# Mutational analysis of a nanobody designed against ribosomal silencing factor RsfS

The starting design is a 116-residue nanobody that lies across a strand surface and an adjoining loop of the bacterial ribosomal silencing factor RsfS. All structures and binding effects described here come from computation rather than measurement.

Target sequence: MNSTDLAHRISDIIFTKKGFNVLAIDLRNLVSFTDYFVICSADSDTQVKAIADQVDKVLSDEGIKCWHKEGLRALSWVLLDYVDVVVHIFKKESRDFYNLEKLWGDAPSEKMKDPLEKTAVKAK

Starting nanobody: QLQLVESGGGLVQAGGSMRLSCAASGTIINYVMGWHRQAPGKQRELVAKIADGDTFYDDSVKGRFTISRDNTKNTVYLQMNSLKVEDTAVYYCAALNYFSAGREYWGQGTQVTVSS

Structure prediction before any mutation:
């Protein structure tokens, strides 16, 4: 699975736990440590943990292991590093405060859409 | 601004061992520290990285190379065992903070040459 496919796979998993404002940031021309950030928002600490656990579980079951994690204690943001993709899961208030989108504003980005919502929109 | 200086490179025979060091000008605790290499005519590639106690290795070096860090000396090491001719490259130390404005810090590199 290439890094672009992995970023989209992670986005799809995030939506299954109702993560929102999911953004993929393409870093391939800016940094050497990773290819993408995938950033999402959650409404609560509980939802942050639920998204993190689901991403970890689903990818582990597919043979893709997270090598480094941060933020599991406070749950205001959680970071999961899959080498080619780094996942950032924010409680929505913390996302505005840290403003990672502005810090990486020179990078191309894609606002991701929920697969179920895309299917529903097309079916109308 | 973090400055990184590599040392320990040189000439070694195939099957031999070598240890690279990377001294940082400041604390490395909040950084992902890594080693990259660039062989002649090839793209620079990640070899290994470390964040806290978590390590990652490229498949080509897994089981032969070990990355480690000493936070009290602000130093990162790469222990290279069972060296092969294809490990010949310039080795670069690098640092990234996940929340930095896209800035990676790089050393000047140290040459490792593995002779057959």
């Amino acid at each position: 699975m290439n890094s672009t496919d992995l970023a989209h796979r992670i986005s799809d998993i995030i939506f299954t736990k109702k993560g929102f404002n999911v953004l993929a940031i393409d870093l391939r021309n800016l940094v050497s440590f990773t290819d993408y950030f995938v950033i999402c928002s959650a409404d609560s600490d509980t939802q942050v943990k639920a998204i993190a656990d689901q991403v970890d579980k689903v990818l582990s079951d597919e043979g893709i292991k997270c090598w480094h994690k941060e933020g599991l204690r406070a749950l205001s943001w959680v970071l999961l590093d899959y080498v080619d993709v780094v996942v950032h899961i924010f409680k929505k208030e913390s996302r505005d405060f840290y403003n990672l989108e502005k810090l990486w504003g020179d990078a191309p980005s894609e606002k991701m859409k929920d697969p179920l919502e895309k299917t529903a929109v097309k079916a109308k | 601004q973090l400055q990184l200086v590599e040392s320990g490179g040189g000439l070694v025979q195939a099957g031999g061992s070598m240890r690279l060091s990377c001294a940082a000008s400041g604390t490395i605790i909040n950084y992902v520290m890594g080693w990259h290499r660039q062989a002649p005519g090839k793209q620079r590639e990640l070899v290994a990285k470390i964040a806290d106690g978590d390590t990652f290795y490229d498949d080509s070096v897994k089981g032969r190379f070990t990355i480690s860090r000493d936070n009290t000396k602000n130093t990162v090491y790469l222990q290279m065992n069972s060296l092969k001719v294809e490990d010949t490259a310039v080795y670069y130390c690098a640092a990234l903070n996940y929340f930095s404005a896209g800035r990676e810090y790089w050393g000047q590199g140290t040459q490792v040459t593995v002779s057959s």

Numbering is sequential along each chain, not by an antibody scheme, and residues belong to the nanobody unless marked as the target's.

Target F33, in the loop, sits among V32, H36, A94, L96 and E104. CDR2 covers target strand residues W67 and H68, while K49 forms a salt bridge with target D81. From CDR3, Y98 hydrogen-bonds to that same aspartate and F99 rests on target W77. This design is the first lead, and each round mutates the current lead.

1. D52V, in CDR2, leaves predicted binding about the same. Valine still rests against target H68 and removes a negative charge near target E70, but E104 loses a hydrogen bond to target S32. Any relief from repulsion may be small or offset, and the mutation is not kept.

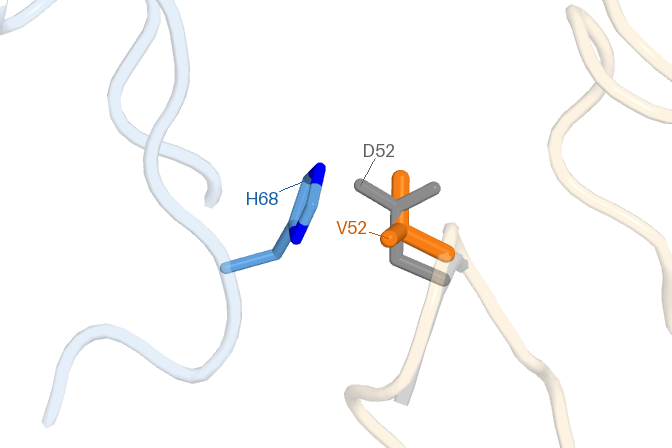
D52V beside target H68, with the old side chain gray, the new one orange and target residues blue. Only one of the repeated predictions is pictured each time, with dashes for its possible hydrogen bonds; the text counts only contacts that most of the models share.

2. I29S in CDR1 and A101I in CDR3 are together predicted to be neutral. Position 29 has no stable target contact as either residue. A101 only grazes target L103, and the larger isoleucine finds no lasting partner. The lead stands.

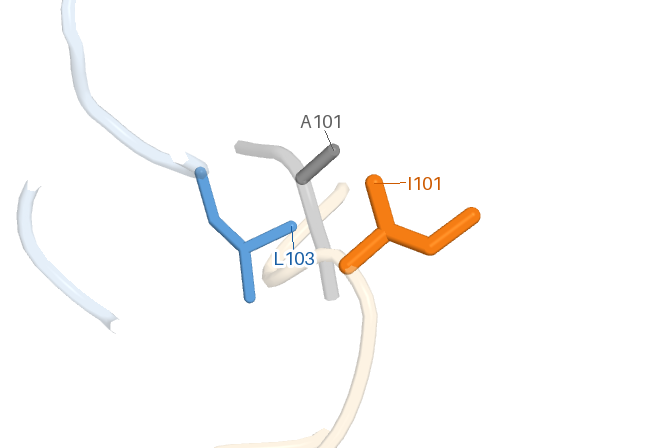
A101I with target L103.

3. K49M in CDR2 with S100I in CDR3 brings a large predicted loss, and the variant cannot be placed reliably on the target. K49 had bonded to the backbone of target F33 and paired with target D81, whereas S100 merely brushed target W104. Methionine's side chain can replace neither polar interaction, making it the likelier cause, although neither mutation is isolated.

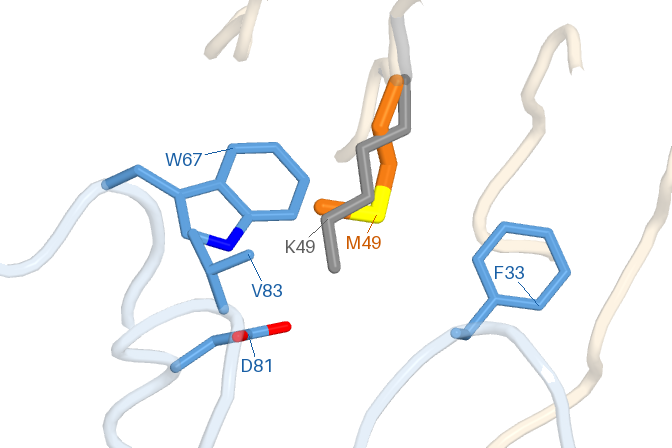
K49M laid onto the earlier pose, with target F33, W67, D81 and V83.

4. D54H, in CDR2, is predicted to diminish binding. Histidine keeps the aspartate's contact with target W67 and a hydrogen bond to target H68, but no longer packs against the latter. That bond alone seems insufficient, suggesting that the aspartate's charge or compact shape matters.

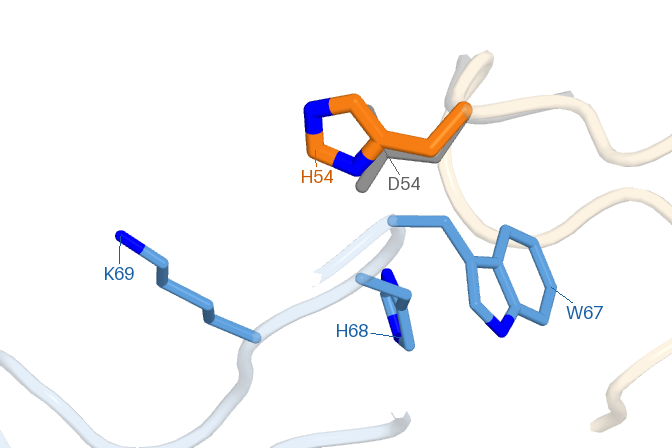
D54H with target W67, H68 and K69.

5. S100M, in CDR3, makes little predicted difference. A glancing contact with target W104 gives way to one with target L103, so the longer nonpolar side chain apparently buries little surface. The starting design remains the current lead.

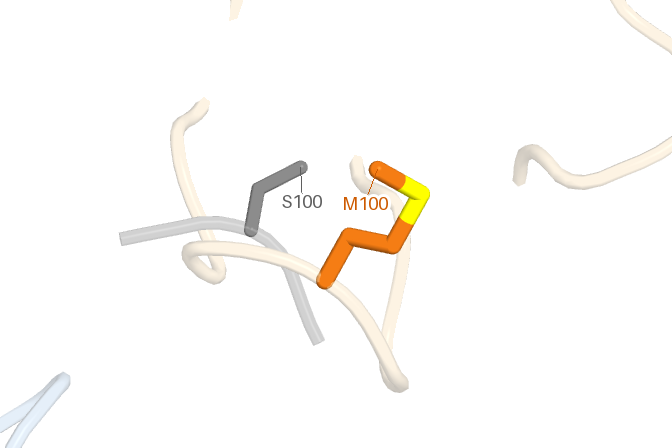
S100M, with no target residue close enough to be drawn.

6. D54K produces a large predicted loss. No dependable bound model emerges, so the lysine's contacts are unknown. A long, positive side chain plausibly fits poorly where the short, acidic one met target W67 and H68.

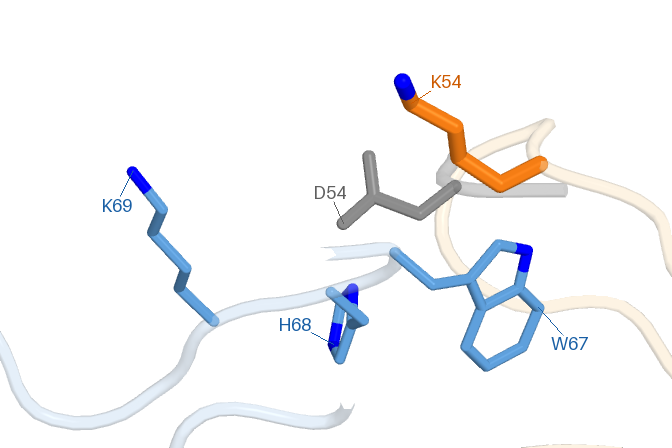
D54K near target W67, H68 and K69.

7. F56L in CDR2 and F99L in CDR3 give a predicted gain, and both enter the current lead. L56 keeps target W67 but releases target V83, and neighboring T55 gains a backbone hydrogen bond to target W67. L99 retains target W77 and also reaches target helix residues Y98 and L100. Branched leucine may fit this hydrophobic patch better than a flat ring, though this round cannot divide the credit.

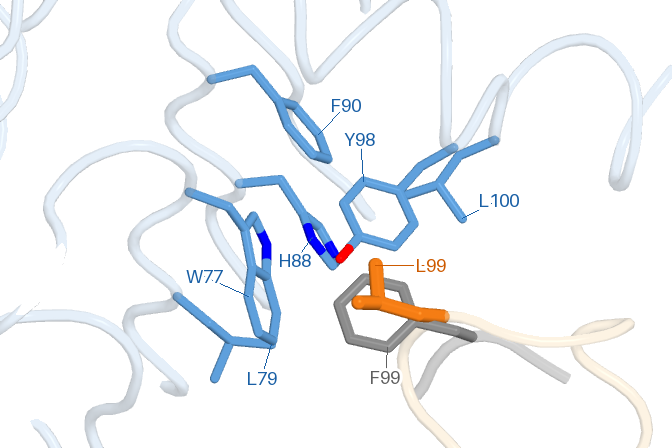
F99L among target W77, L79, Y98 and L100.

8. I50V and T55W, both in CDR2, are predicted to diminish binding sharply. Position 50 skims target W67 before and after, while W55 loses the threonine's backbone bond to it and D52 leaves target H68. The bulky indole may displace CDR2, but a contribution from I50V cannot be excluded.

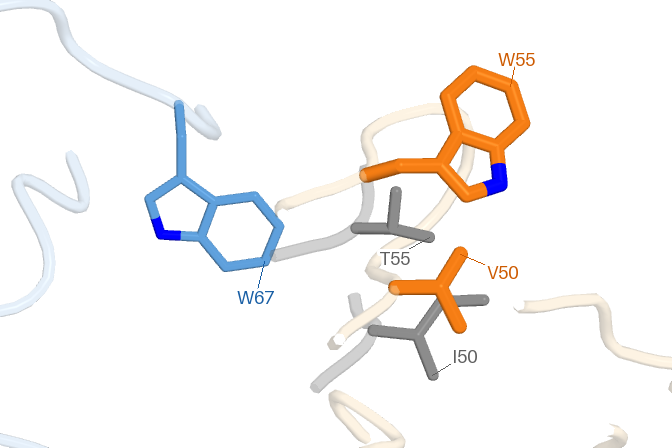
T55W and I50V beside target W67.

9. With G102V, in CDR3, predicted binding is essentially unchanged. Glycine lay at the fringe of target W104, and valine makes no persistent contact, so its added hydrophobic surface appears unused. Glycine is retained.

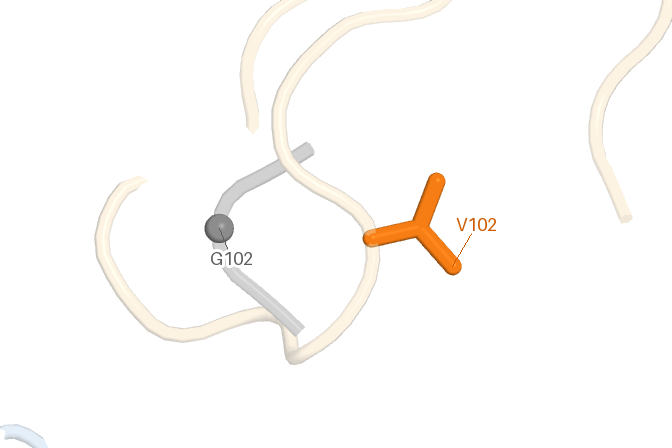
G102V, with the old binder laid onto the new pose and no target residue near enough to draw.

10. V32I and G34P, in CDR1, yield neither a predicted gain nor a loss. I32 keeps target W67, but positions 32, 34, 36 and 94 lose touch with target F33. New contacts may compensate, including Y98 with target F33 and A101 with target L103. Neither mutation is kept.

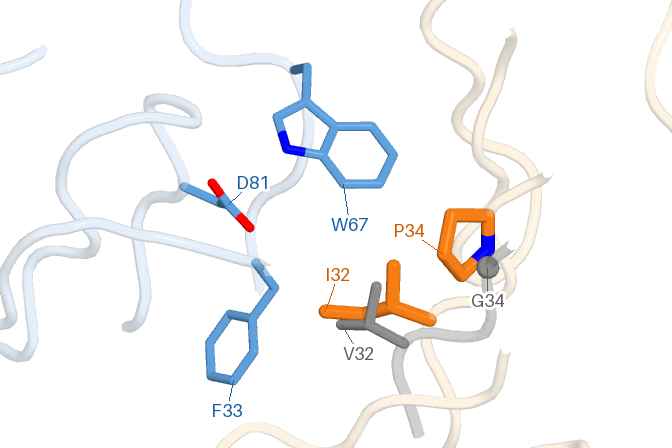
V32I and G34P with target F33, W67 and D81.

11. L99F and A101D, in CDR3, are predicted to boost binding, and this variant becomes the current lead. The restored phenylalanine contacts target W77 and L79, giving up target Y98 and L100. D101 only grazes target L103, so its contacts do not explain the result. In the framework, H36 gains a hydrogen bond to target S32, and L46 meets target F33.

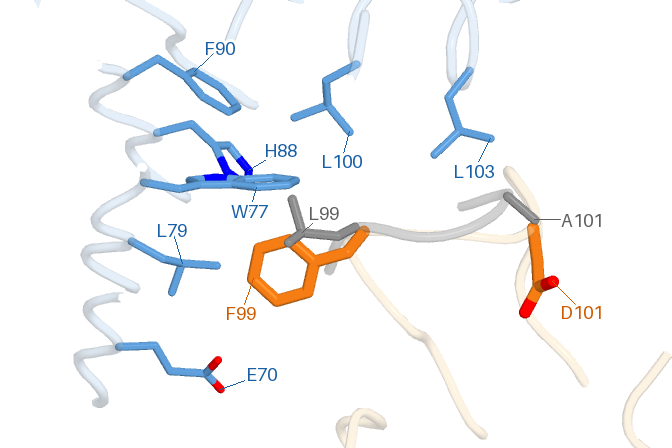
L99F and A101D with target W77, L79, L100 and L103.

12. I50L in CDR2 with E104L in CDR3 incurs a large predicted loss. Position 50 remains marginal to target W67. L104 still lies against target V31 and F33 but cannot make the glutamate's hydrogen bonds to target S32 and the loop backbone. L96 and Y98 also disengage from target W104. Loss of the polar anchor is the probable cause, though it is not tested alone.

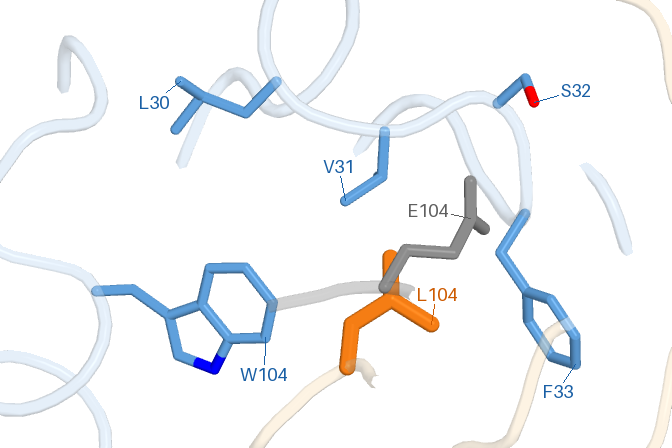
E104L with target V31, S32, F33 and W104.

13. D52N in CDR2 and G102W in CDR3 are predicted to diminish binding greatly. N52 replaces a like-charge approach to target E70 with a hydrogen bond, and W102 reaches target F33, F37, L79 and H88, unlike the peripheral glycine. However, the nanobody shifts, and V32 and H36 lose target F33. The new contacts seem not to repay that displacement.

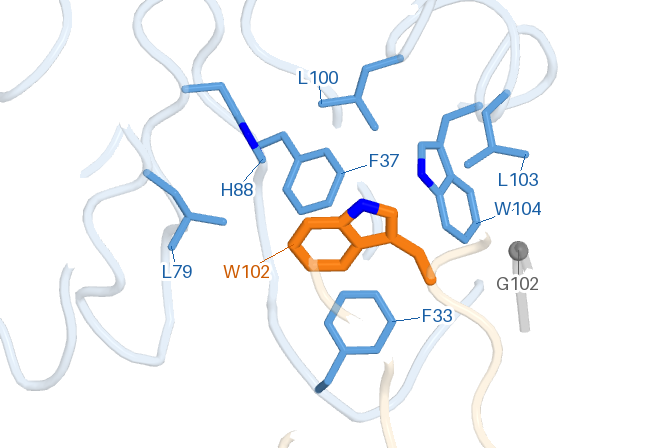
G102W with target F33, F37, L79 and H88, the old binder laid onto the new pose.

14. D52T and D54N, in CDR2, result in a large predicted loss. T52 scarcely reaches target H68. N54 hydrogen-bonds to it and to the backbone of target W67, but the aspartates' packing against the histidine is gone. Hydrogen bonding again appears not to substitute for aspartate, although either mutation may contribute.

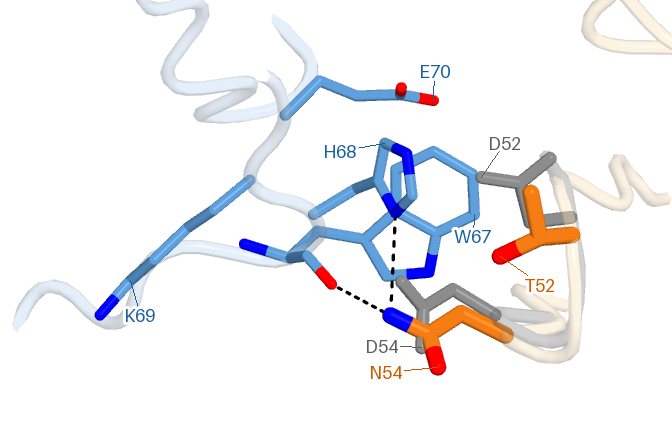
D54N and D52T with target W67, H68, K69 and E70.

15. For D54M, the outcome is a predicted loss. Methionine keeps target W67 but neither packs against nor bonds to target H68, and Y98 loses its hydrogen bonds to target D81 and W104. Every replacement tried at position 54 is consistent with a preference for a short, acidic side chain.

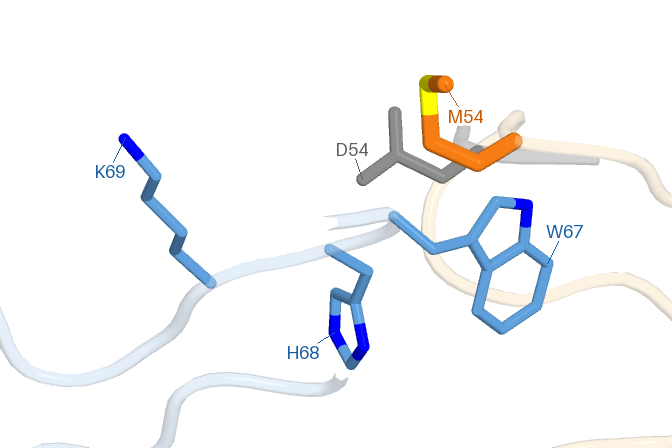
D54M beside target W67, H68 and K69.

16. F99L, now made alone, is predicted to boost binding and joins the current lead. Leucine keeps target W77 and trades target L79 for target Y98 and L100, suggesting that bridging strand and helix is useful. This design differs from the round 7 lead only by A101D, so the successive predicted gains also support that aspartate.

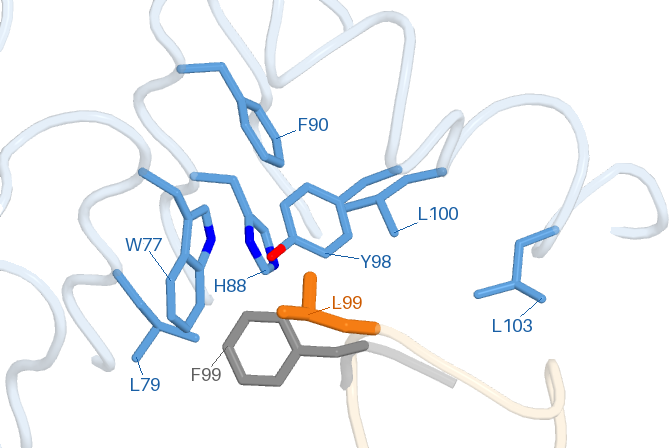
F99L with target W77, L79, Y98, L100 and L103.

17. A51L in CDR2 with R103P in CDR3 gives a large predicted loss. Leucine touches target W67 and H68 as alanine did, and proline forfeits only a faint contact with target W104. The contacts leave the result unexplained; crowding at position 51 or a constrained CDR3 backbone is possible.

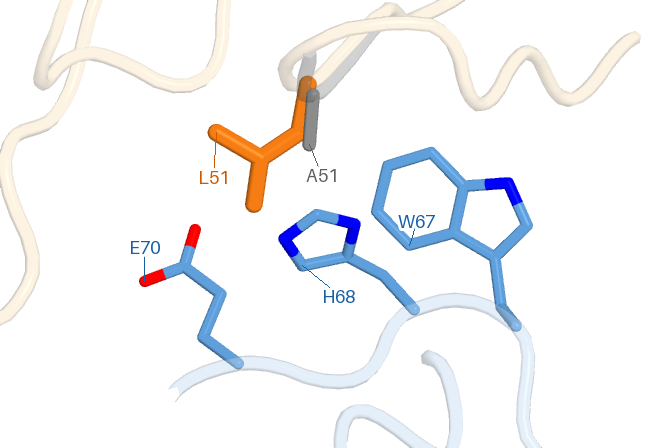
A51L with target W67, H68 and E70.

18. A51L, paired with L96T in CDR3, is predicted to diminish binding severely. L51 keeps the same partners, but the smaller, polar T96 holds only target F33, losing target V31 and W104, and H36 releases target S32. Both variants containing A51L fare poorly, which casts suspicion on it without isolating it.

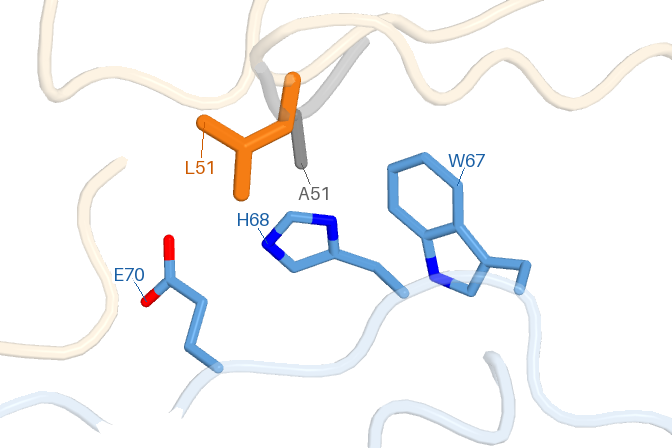
A51L beside target W67, H68 and E70.

The best design overall is that of round 16. It carries F56L, F99L and A101D and shows a large predicted gain over the start, with a confidently modelled interface.

Final nanobody: QLQLVESGGGLVQAGGSMRLSCAASGTIINYVMGWHRQAPGKQRELVAKIADGDTLYDDSVKGRFTISRDNTKNTVYLQMNSLKVEDTAVYYCAALNYLSDGREYWGQGTQVTVSS

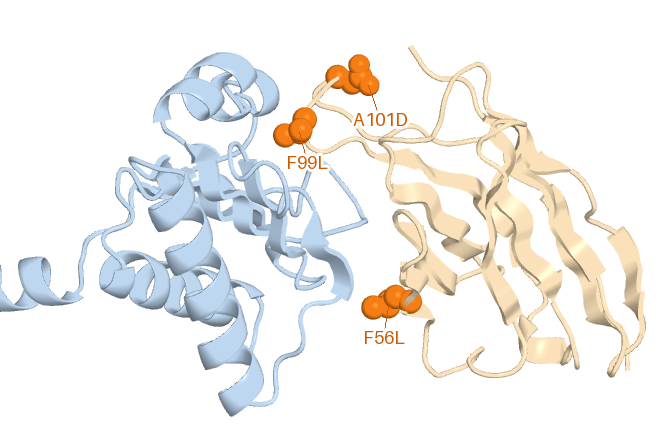
The final complex, with the target pale blue, the nanobody pale orange and side chains that differ from the start as orange spheres.

The predictions favor a binder that surrounds target F33 with V32, H36, L46, A94 and L96, while the polar side chains of K49 and E104 bond to that loop's backbone. Over target W67 and H68, they favor aspartate at 54 and probably small residues at 51 and 55. In CDR3, the preferred design uses Y98 to cover target F37, L79 and V86 and bond to target D81, leucine at 99 to span target W77 and the helix, and aspartate at the peripheral position 101.

Added hydrophobic bulk at positions 100 to 102 brings no predicted gain. Replacing D54 is disfavored. So, on the less certain evidence of paired mutations, are nonpolar residues at 49 or 104 and bulky ones at 51, 55 or 102.